# Substitutions in an antibody Fv modelled against a GGDEF domain-containing protein

The target, a GGDEF domain-containing protein from unclassified Caudoviricetes: MKKLTREELIELVKELSIDWTGAYNRNYKIDLEEYEIVYIDLNDLKEFNDKLGHLEGDVYIQYTVNLIKAHLHPEKDILIRWGGDEFVVISDIAYNLCNTLNIYPELSCGYGKGKTIEEAIVQADSMMYKNKKSKKLRYSKED

The starting Fv, numbered sequentially along each chain: VH: EVQLQQSGAELVKPGASVKLSCTASGFDKSYYYIHWVKQRPEQGLEWIGRIYLSNGETRYDPKFQGKATITADTSSNSAYLQVSSLTSEDTAVYYCARGTLFFPGIAYWGQGTSVTVSS VL: DIQMTQTTSSLSASLGDRVTISCRASQDIYNFVNWYQQKPDGTVKLLIYYANYLHSGVPSRFSGSGSGTDYSLTISNLEQEDVATYFCQQGVFLPSTFGGGTKLEIK

Modelled complex:
């Protein structure tokens, strides 16, 4: 079997694991010694759609993917859709990206690192949740 | 239909400040931005900044940092733009407009307020 | 800052014509382009958002297209009420920026 460099393996996995938004899906796997990530959640998208939804649901998700991608290095950073409303960015500058992306009320972001993406998410979760709380709306009962 | 009603025309002297208001029927702090946009005579549109109504967080074009102040008062269903240290360059129509979280466009615009800075 | 360039500052066309207004961004804006109509009385309305989605209540003769740095607004079957200035705008990068506008007149 011909051995691929880490960079070549990353490119092959990217091509095989892209979902309909153009982000990688959760099947995207690479073997890194350590992952530095931004864990991203969409603030109350379901609640927003339930109360104020006026667009096709796919538009909101594609908007979000493109918002995140606008801040990524196209060759070095990897965007993964982790769940319906959850994303992971793998980046050498993940801490700085996390702070940058948190300026958008649509997003709540946390920084983490670990030997697996799952371990990095566990580390990122408290920061992401703290940022989510600071952006949370109290919707009126009369609505 | 969302309606944004802006305060009336202002004639002001150089060096003064002006505070413009924008009132909406059903002005709700949930999920909405208020943007302010400047248009000098026979010029294009220029974004000043925005306020996210839920938490009061503001963002400004750096050119207006320290010059413009955006505030909101949900109890009166109003947002405000204060422009300080007025010069002839501040003579313009000022628009307020409402945007929505997760929506890329600025969907609803006020009628504009004319500000004239004259000695 | 992202520059939005509308190279055509004014346009004259006949009723029933099809016109295209161009907008170029100084870098990729990932379809985050919106189009606005400003009537002569100063009234501003959103026409197109996110490159090619028609805003509610806007006539279907308006359409948007493009990607990357190059975007267009097309008005088919031009009507007298279309006399206005048209602005493109991006809001994905702060500060938000507008194009210089294209004034459309009917001969």
């Amino acid at each position: 079997m011909k051995k691929l460099t880490r960079e070549e393996l990353i490119e092959l996995v990217k091509e095989l694991s892209i979902d309909w938004t153009g982000a990688y899906n959760r099947n995207y796997k690479i073997d890194l010694e350590e992952y530095e990530i931004v864990y991203i959640d969409l603030n109350d998208l379901k609640e927003f759609n339930d109360k104020l939804g006026h667009l096709e649901g796919d538009v909101y998700i594609q908007y979000t993917v493109n918002l995140i991608k606008a801040h990524l290095h196209p060759e070095k950073d990897i965007l993964i859709r982790w769940g319906g409303d959850e994303f992971v960015v793998i980046s050498d500058i993940a801490y700085n990206l996390c702070n940058t992306l948190n300026i958008y009320p649509e997003l709540s972001c946390g920084y983490g690192k670990g030997k697996t993406i799952e371990e990095a998410i566990v580390q990122a979760d408290s920061m992401m949740y703290k940022n989510k709380k600071s952006k949370k709306l109290r919707y009126s009962k009369e609505d | 239909e969302v309606q944004l009603q802006q305060s009336g025309a202002e004639l002001v002297k150089p060096g003064a400040s002006v505070k413009l208001s924008c009132t909406a029927s059903g002005f709700d702090k949930s999920y909405y931005y208020i943007h302010w946009v400047k248009q000098r005579p026979e010029q294009g549109l220029e974004w000043i900044g925005r306020i996210y109504l839920s938490n009061g967080e503001t963002r400004y074009d750096p050119k207006f940092q320290g010059k413009a102040t955006i505030t909101a008062d949900t109890s009166s269903n109003s947002a405000y733009l204060q422009v300080s240290s007025l010069t002839s360059e501040d003579t313009a129509v000022y628009y307020c407009a409402r945007g929505t979280l997760f929506f890329p466009g600025i969907a609803y615009w006020g009628q504009g307020t004319s500000v004239t800075v004259s000695s | 800052d992202i520059q939005m360039t509308q190279t055509t500052s004014s346009l004259s066309a006949s009723l029933g014509d099809r016109v295209t207004i161009s907008c170029r961004a100084s870098q990729d804006i990932y379809n985050f382009v919106n189009w606005y109509q400003q009537k002569p009385d100063g009234t501003v309305k959103l026409l197109i958002y996110y490159a090619n989605y028609l805003h509610s209540g806007v006539p279907s003769r308006f359409s948007g297209s493009g990607s990357g740095t190059d975007y267009s607004l097309t008005i088919s079957n031009l009507e007298q009420e279309d006399v206005a200035t048209y602005f493109c705008q991006q809001g994905v990068f702060l500060p938000s920026t507008f194009g210089g506008g294209t004034k459309l007149e009917i001969k």

All structures and binding changes were computational predictions rather than measurements.

## 1. Heavy-chain S54->G + P104->K

Introducing S54->G + P104->K gave tighter predicted binding than the starting design. In CDR-H2, S54 had only grazed target K135, K136 and L137, and glycine made no lasting contact. In CDR-H3, P104 had rested against target Y63, whereas the longer, flexible lysine hydrogen-bonded to the backbone of target D143.

The Fv moved, bringing heavy-chain F102 against target Y104 and heavy-chain F103 against target Y63. Heavy-chain Y31, Y33 and Y52 lost their respective contacts with target L52, E106 and P105. Removing the proline may have let the loop settle better, although neither substitution was tested alone. Both were carried forward in what became the current lead.

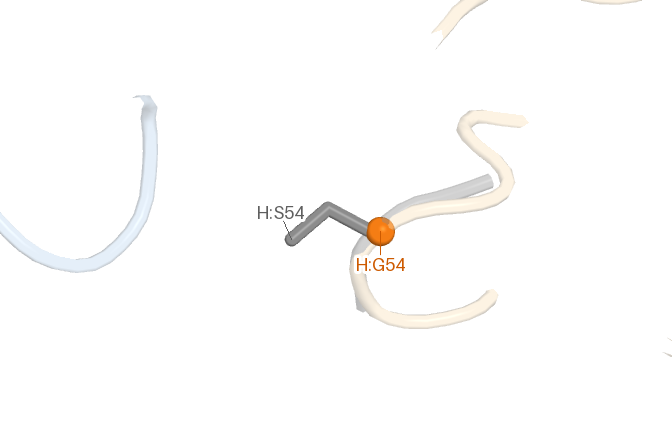
Heavy-chain S54->G, with the old binder laid onto the new pose and no target residue near enough to draw; close-ups show old side chains in gray, new ones in orange and target residues in blue. Each close-up shows one of several predicted models, with close polar atoms joined by dashes; the text follows the consensus of the predictions, so the two can differ.

## 2. Heavy-chain D28->T + S30->T

D28->T + S30->T left the predicted hold on the target looser than that of the current lead. Neither CDR-H1 position had engaged the target consistently. In a displaced pose, T28 brushed target K51, T30 brushed target Y139, and heavy-chain F102 reached target L67. These added contacts did not explain the decline, and the pair was dropped.

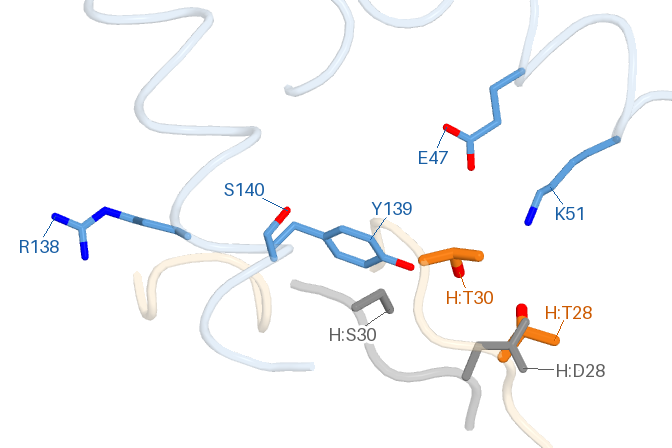
Heavy-chain D28->T + S30->T beside target E47, K51, R138, Y139 and S140.

## 3. Heavy-chain K29->F + F103->W

With K29->F + F103->W, interaction with the target was predicted to be strongly disfavoured. Position 29 in CDR-H1 lost only a glancing contact with target R138. In CDR-H3, F103 had lain against target F48, V59, Y60 and Y63, with backbone hydrogen bonds to target Y63 and E106. Tryptophan kept only the packing with Y60 and Y63.

As the Fv moved, light-chain Y53 gained packing and a hydrogen bond at target Y63, while light-chain F32 lost that residue. The larger indole may have fitted this hydrophobic surface poorly, though K29->F could also have contributed. The lead was retained.

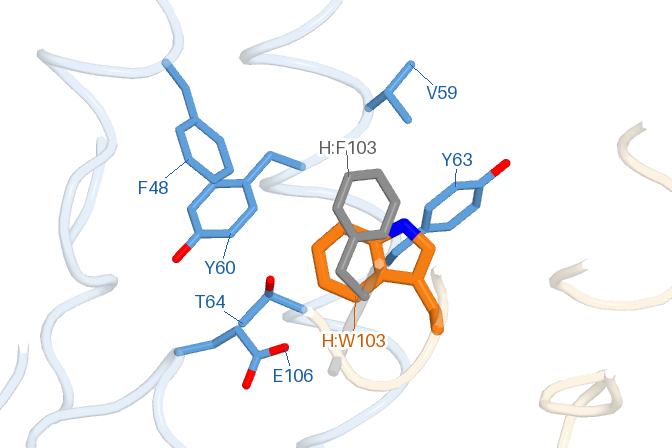
Heavy-chain F103->W with target F48, V59, Y60, Y63, T64 and E106.

## 4. Heavy-chain K29->S + Y31->D + L101->S

The binder with K29->S + Y31->D + L101->S was a far weaker predicted hit than the current lead. In CDR-H1, K29 had skimmed target R138, and Y31 target K136 and L137. L101 in CDR-H3 had been much more involved, contacting target F48, Y60, P105, E106, L137 and Y139. The mutant could not be placed reliably, so its contacts were unknown. A small, polar serine would plausibly leave that largely hydrophobic patch uncovered. None of the substitutions was kept.

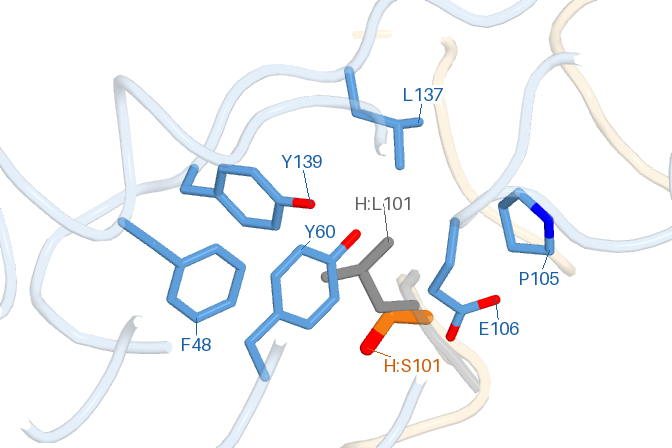
Heavy-chain L101->S laid onto the earlier design's pose, with target F48, Y60, P105, E106, L137 and Y139.

## 5. Heavy-chain L101->W + light-chain F93->S

The heavy-chain L101->W + light-chain F93->S mutant was expected to bind far less avidly than the current lead, and no dependable pose emerged. Tryptophan may have crowded the site that leucine occupied around target F48 and P105. Serine, meanwhile, removed the CDR-L3 ring that had covered target A70 and H71. Either change could have been responsible, and both were discarded.

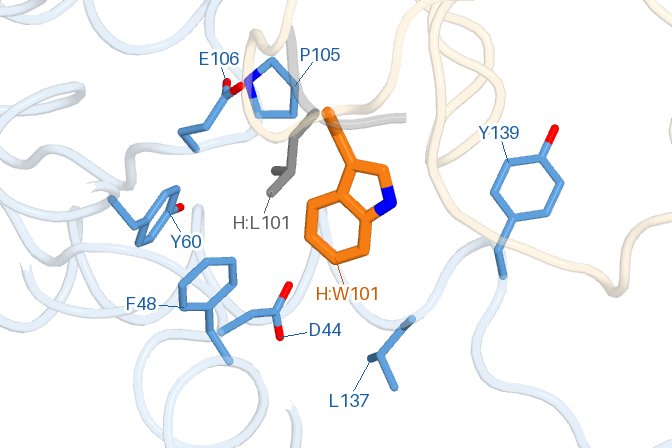
Heavy-chain L101->W with target D44, F48, Y60, P105, E106, L137 and Y139.

## 6. Heavy-chain D28->S + Y52->I

When D28->S + Y52->I was introduced, predicted binding was looser than for the current lead. Position 28 stayed clear of the target. In CDR-H2, Y52 had lightly touched target S134 to L137, whereas isoleucine just reached target I103.

In the altered pose, the heavy-chain G54 backbone hydrogen-bonded to target R138, and heavy-chain F102 met target L67. However, heavy-chain L101 left target E106, and light-chain V92 lost its backbone hydrogen bond to target Y104. These indirect losses may have outweighed the gains. The lead was unchanged.

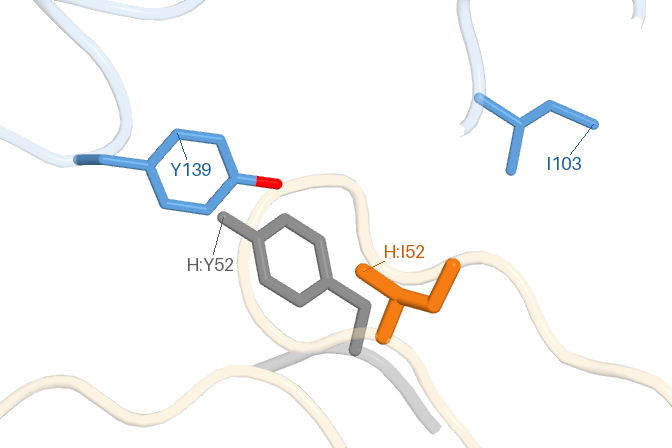
Heavy-chain Y52->I, with the old binder laid onto the new pose, near target I103 and Y139.

## 7. Heavy-chain F103->W + light-chain F32->Y

Heavy-chain F103->W + light-chain F32->Y left the modelled grip far looser than that of the current lead, with no trustworthy placement. F32 in CDR-L1 had sat against target Y63, N66 and L67, where an added hydroxyl might have been hard to accommodate. F103->W had now accompanied a large decline with different partners, strengthening the inference that tryptophan was too bulky beside target Y60 and Y63. The pair was set aside.

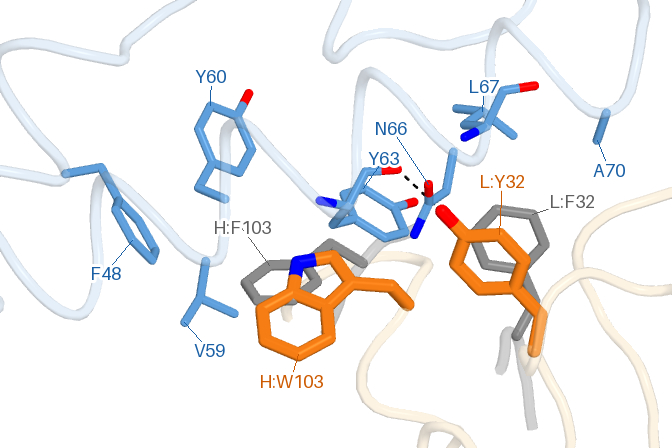
Heavy-chain F103->W + light-chain F32->Y with target F48, V59, Y60, Y63, N66, L67 and A70.

## 8. Heavy-chain S30->T + L101->V

Under S30->T + L101->V, the computed interaction was disfavoured relative to the current lead. The Fv repositioned, with T30 newly resting against target Y139 and heavy-chain Y52 against target P105. Valine at position 101 held target P105 and E106 but lost F48, Y60, L137 and Y139. It was probably too short to span the patch, although S30->T had also appeared in an earlier decline. Neither was adopted.

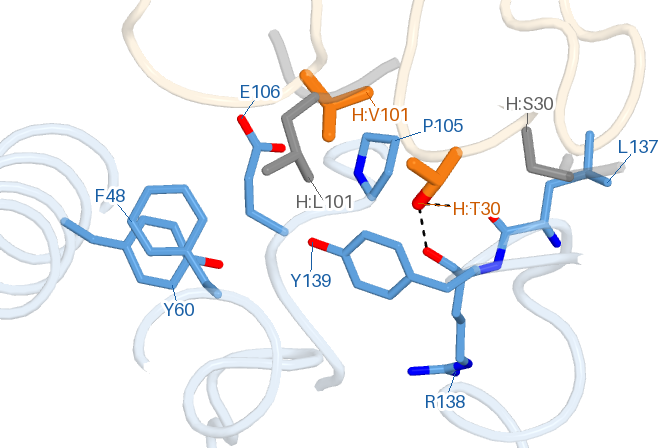
Heavy-chain S30->T + L101->V with target F48, Y60, P105, E106, L137, R138 and Y139.

## 9. Heavy-chain D28->T + light-chain F93->L

The binder with heavy-chain D28->T + light-chain F93->L was a stronger predicted hit than the current lead. T28, like the aspartate, made no persistent contact. The smaller but still hydrophobic L93 kept target H71 and released target A70, which light-chain V92 took up.

The accompanying movement placed heavy-chain Y31 against target E142 and light-chain Y53 against target L55, while heavy-chain L101 lost target E106. The benefit may have come from this reseating, as the substituted residues themselves gained no contacts. Both entered the lead.

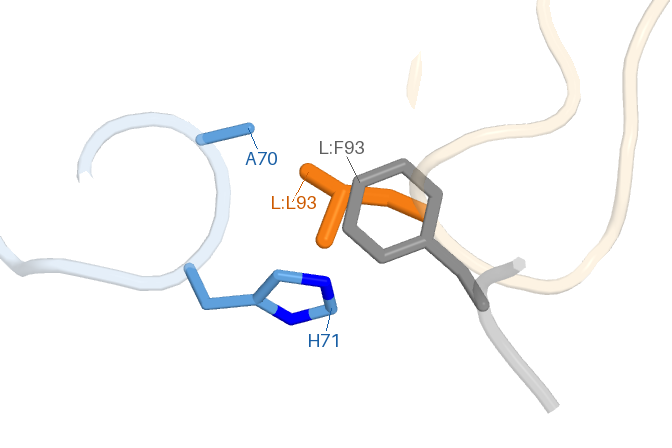
Light-chain F93->L beside target A70 and H71.

## 10. Heavy-chain Y31->I + R59->L

The Y31->I + R59->L mutant was expected to bind less avidly than the current lead. Y31 had lain against target E142, and R59 in CDR-H2 had grazed target I103. The pose changed, and neither replacement maintained contact. Both were shorter and wholly nonpolar, and isoleucine may have lacked the reach and broad face that tyrosine offered the glutamate. The lead stood.

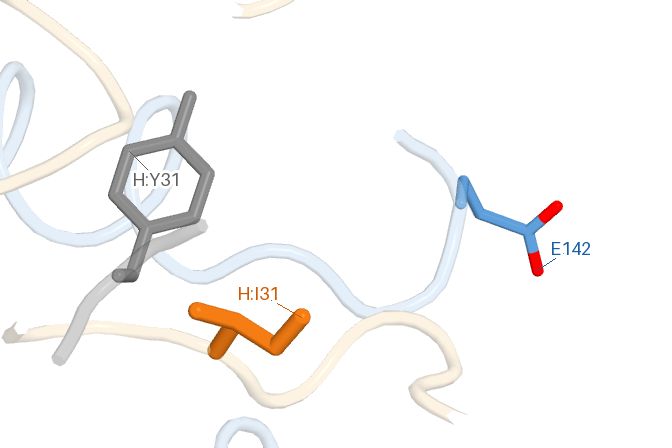
Heavy-chain Y31->I beside target E142.

## 11. Heavy-chain T100->L + L101->F + F102->V

Introducing T100->L + L101->F + F102->V in CDR-H3 tightened predicted binding relative to the current lead. T100 had been disengaged, but leucine covered target P105 and Y139, which heavy-chain L101 had previously contacted. F101 spread across target F48, K51, L52, P105 and E106. F102 had contacted target L45, L52, P105 and E106, whereas valine lay against target Y104.

In the new pose, light-chain V92 gained a backbone hydrogen bond to target H71, and light-chain Y53 left target L55. Moving the ring one position along, between aliphatic neighbours, appeared to cover the nonpolar surface better. The substitutions were carried forward together, their individual contributions unresolved.

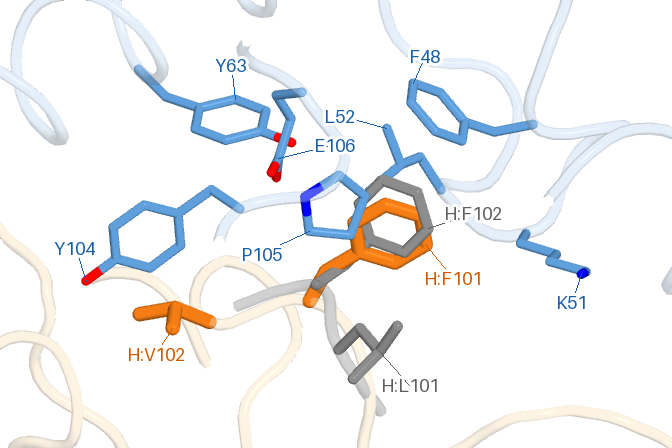
Heavy-chain L101->F + F102->V with target F48, K51, L52, Y63, Y104, P105 and E106.

## 12. Heavy-chain F101->M + light-chain Y30->F

Heavy-chain F101->M + light-chain Y30->F loosened the predicted hold compared with the current lead. Methionine retained target L52 and P105 but gave up F48, K51 and E106. Heavy-chain L100 also lost target Y139, although heavy-chain V102 gained target L67. In CDR-L1, F30 contacted target N66, K69 and A70 just as tyrosine had. The contacts therefore pointed to the missing ring at position 101 as the likelier cause. Neither substitution was retained.

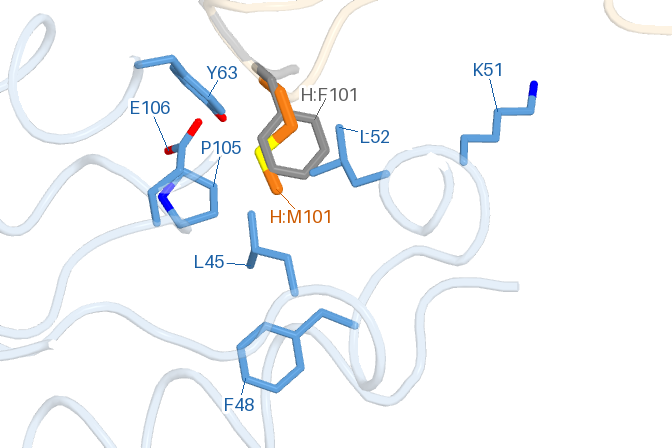
Heavy-chain F101->M with target L45, F48, K51, L52, Y63, P105 and E106.

## 13. Heavy-chain F101->W + light-chain Y30->E + V92->I

With heavy-chain F101->W + light-chain Y30->E + V92->I, interaction was predicted to be heavily disfavoured, and the binding mode was uncertain. Tryptophan may again have been oversized for the site around target F48 and P105. Glutamate removed the ring covering target N66, K69 and A70. Isoleucine added bulk where V92 had touched target A70 and made backbone hydrogen bonds to target H71 and Y104. These effects could not be separated, and the current lead remained.

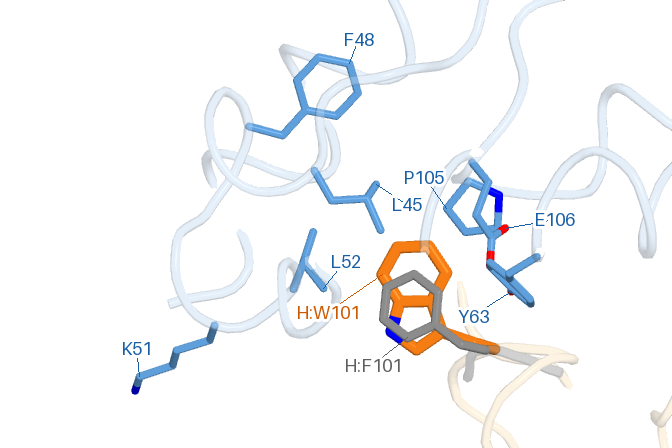
Heavy-chain F101->W with target L45, F48, K51, L52, Y63, P105 and E106.

## 14. Heavy-chain S30->N + L100->F

The binder with S30->N + L100->F was a comparable predicted hit to the current lead. Asparagine lost only the faint contact of serine with target E142. F100 covered target P105 and Y139 as leucine had, suggesting that either hydrophobic side chain suited this spot. The lead was kept.

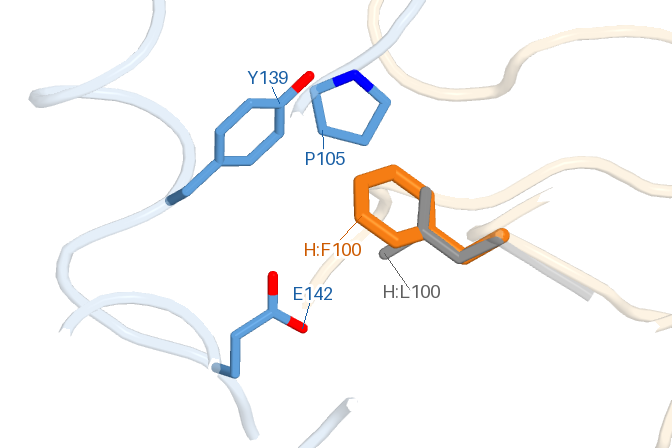
Heavy-chain L100->F with target P105, Y139 and E142.

## The final design and the preferences of the target

Mutant 11 was the best design overall and was predicted to bind far better than the start, with a confidently modelled interface. It carried heavy-chain D28->T + S54->G + T100->L + L101->F + F102->V + P104->K and light-chain F93->L.

Its sequence was: VH: EVQLQQSGAELVKPGASVKLSCTASGFTKSYYYIHWVKQRPEQGLEWIGRIYLGNGETRYDPKFQGKATITADTSSNSAYLQVSSLTSEDTAVYYCARGLFVFKGIAYWGQGTSVTVSS VL: DIQMTQTTSSLSASLGDRVTISCRASQDIYNFVNWYQQKPDGTVKLLIYYANYLHSGVPSRFSGSGSGTDYSLTISNLEQEDVATYFCQQGVLLPSTFGGGTKLEIK

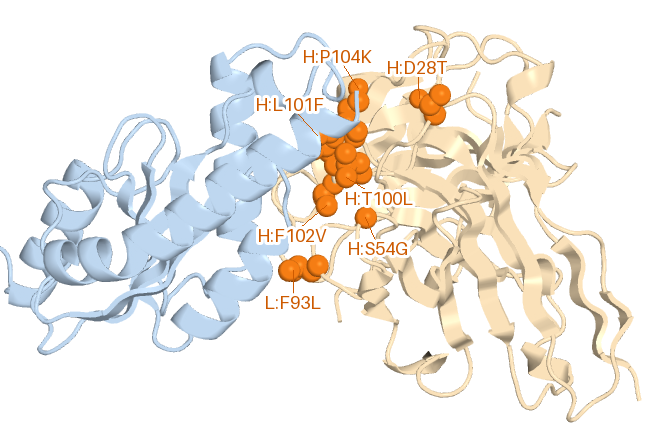
The final complex, with the target in pale blue, the binder in pale orange and side chains that differ from the start as orange spheres.

The predictions favoured a hydrophobic CDR-H3 of carefully matched size. On the heavy chain, this meant leucine or phenylalanine at 100 against target P105 and Y139, and phenylalanine at 101 across target F48, K51, L52, P105 and E106. Alongside these sat valine at 102 against target Y104, phenylalanine at 103 against target L55 and Y63, and lysine at 104, which finally lay against target L52. Heavy-chain tyrosines completed this side, Y31 touching target E142 and Y52 hydrogen-bonding to target Y139.

On the light chain, the predictions favoured aromatic residues at 30, 32 and 50 along the target helix from Y63 to A70, with light-chain Y50 hydrogen-bonding to target N66. They also favoured valine at 92, its backbone bonded to target H71 and Y104, and leucine at 93 against target H71.

The choices to avoid, all inferred from combined substitutions, were tryptophan at heavy-chain 101 or 103, small or polar residues at heavy-chain 101, and methionine in place of its phenylalanine. The predictions likewise went against replacing heavy-chain Y31 or Y52 with isoleucine, or exchanging the rings at light-chain 30 and 93 for polar side chains.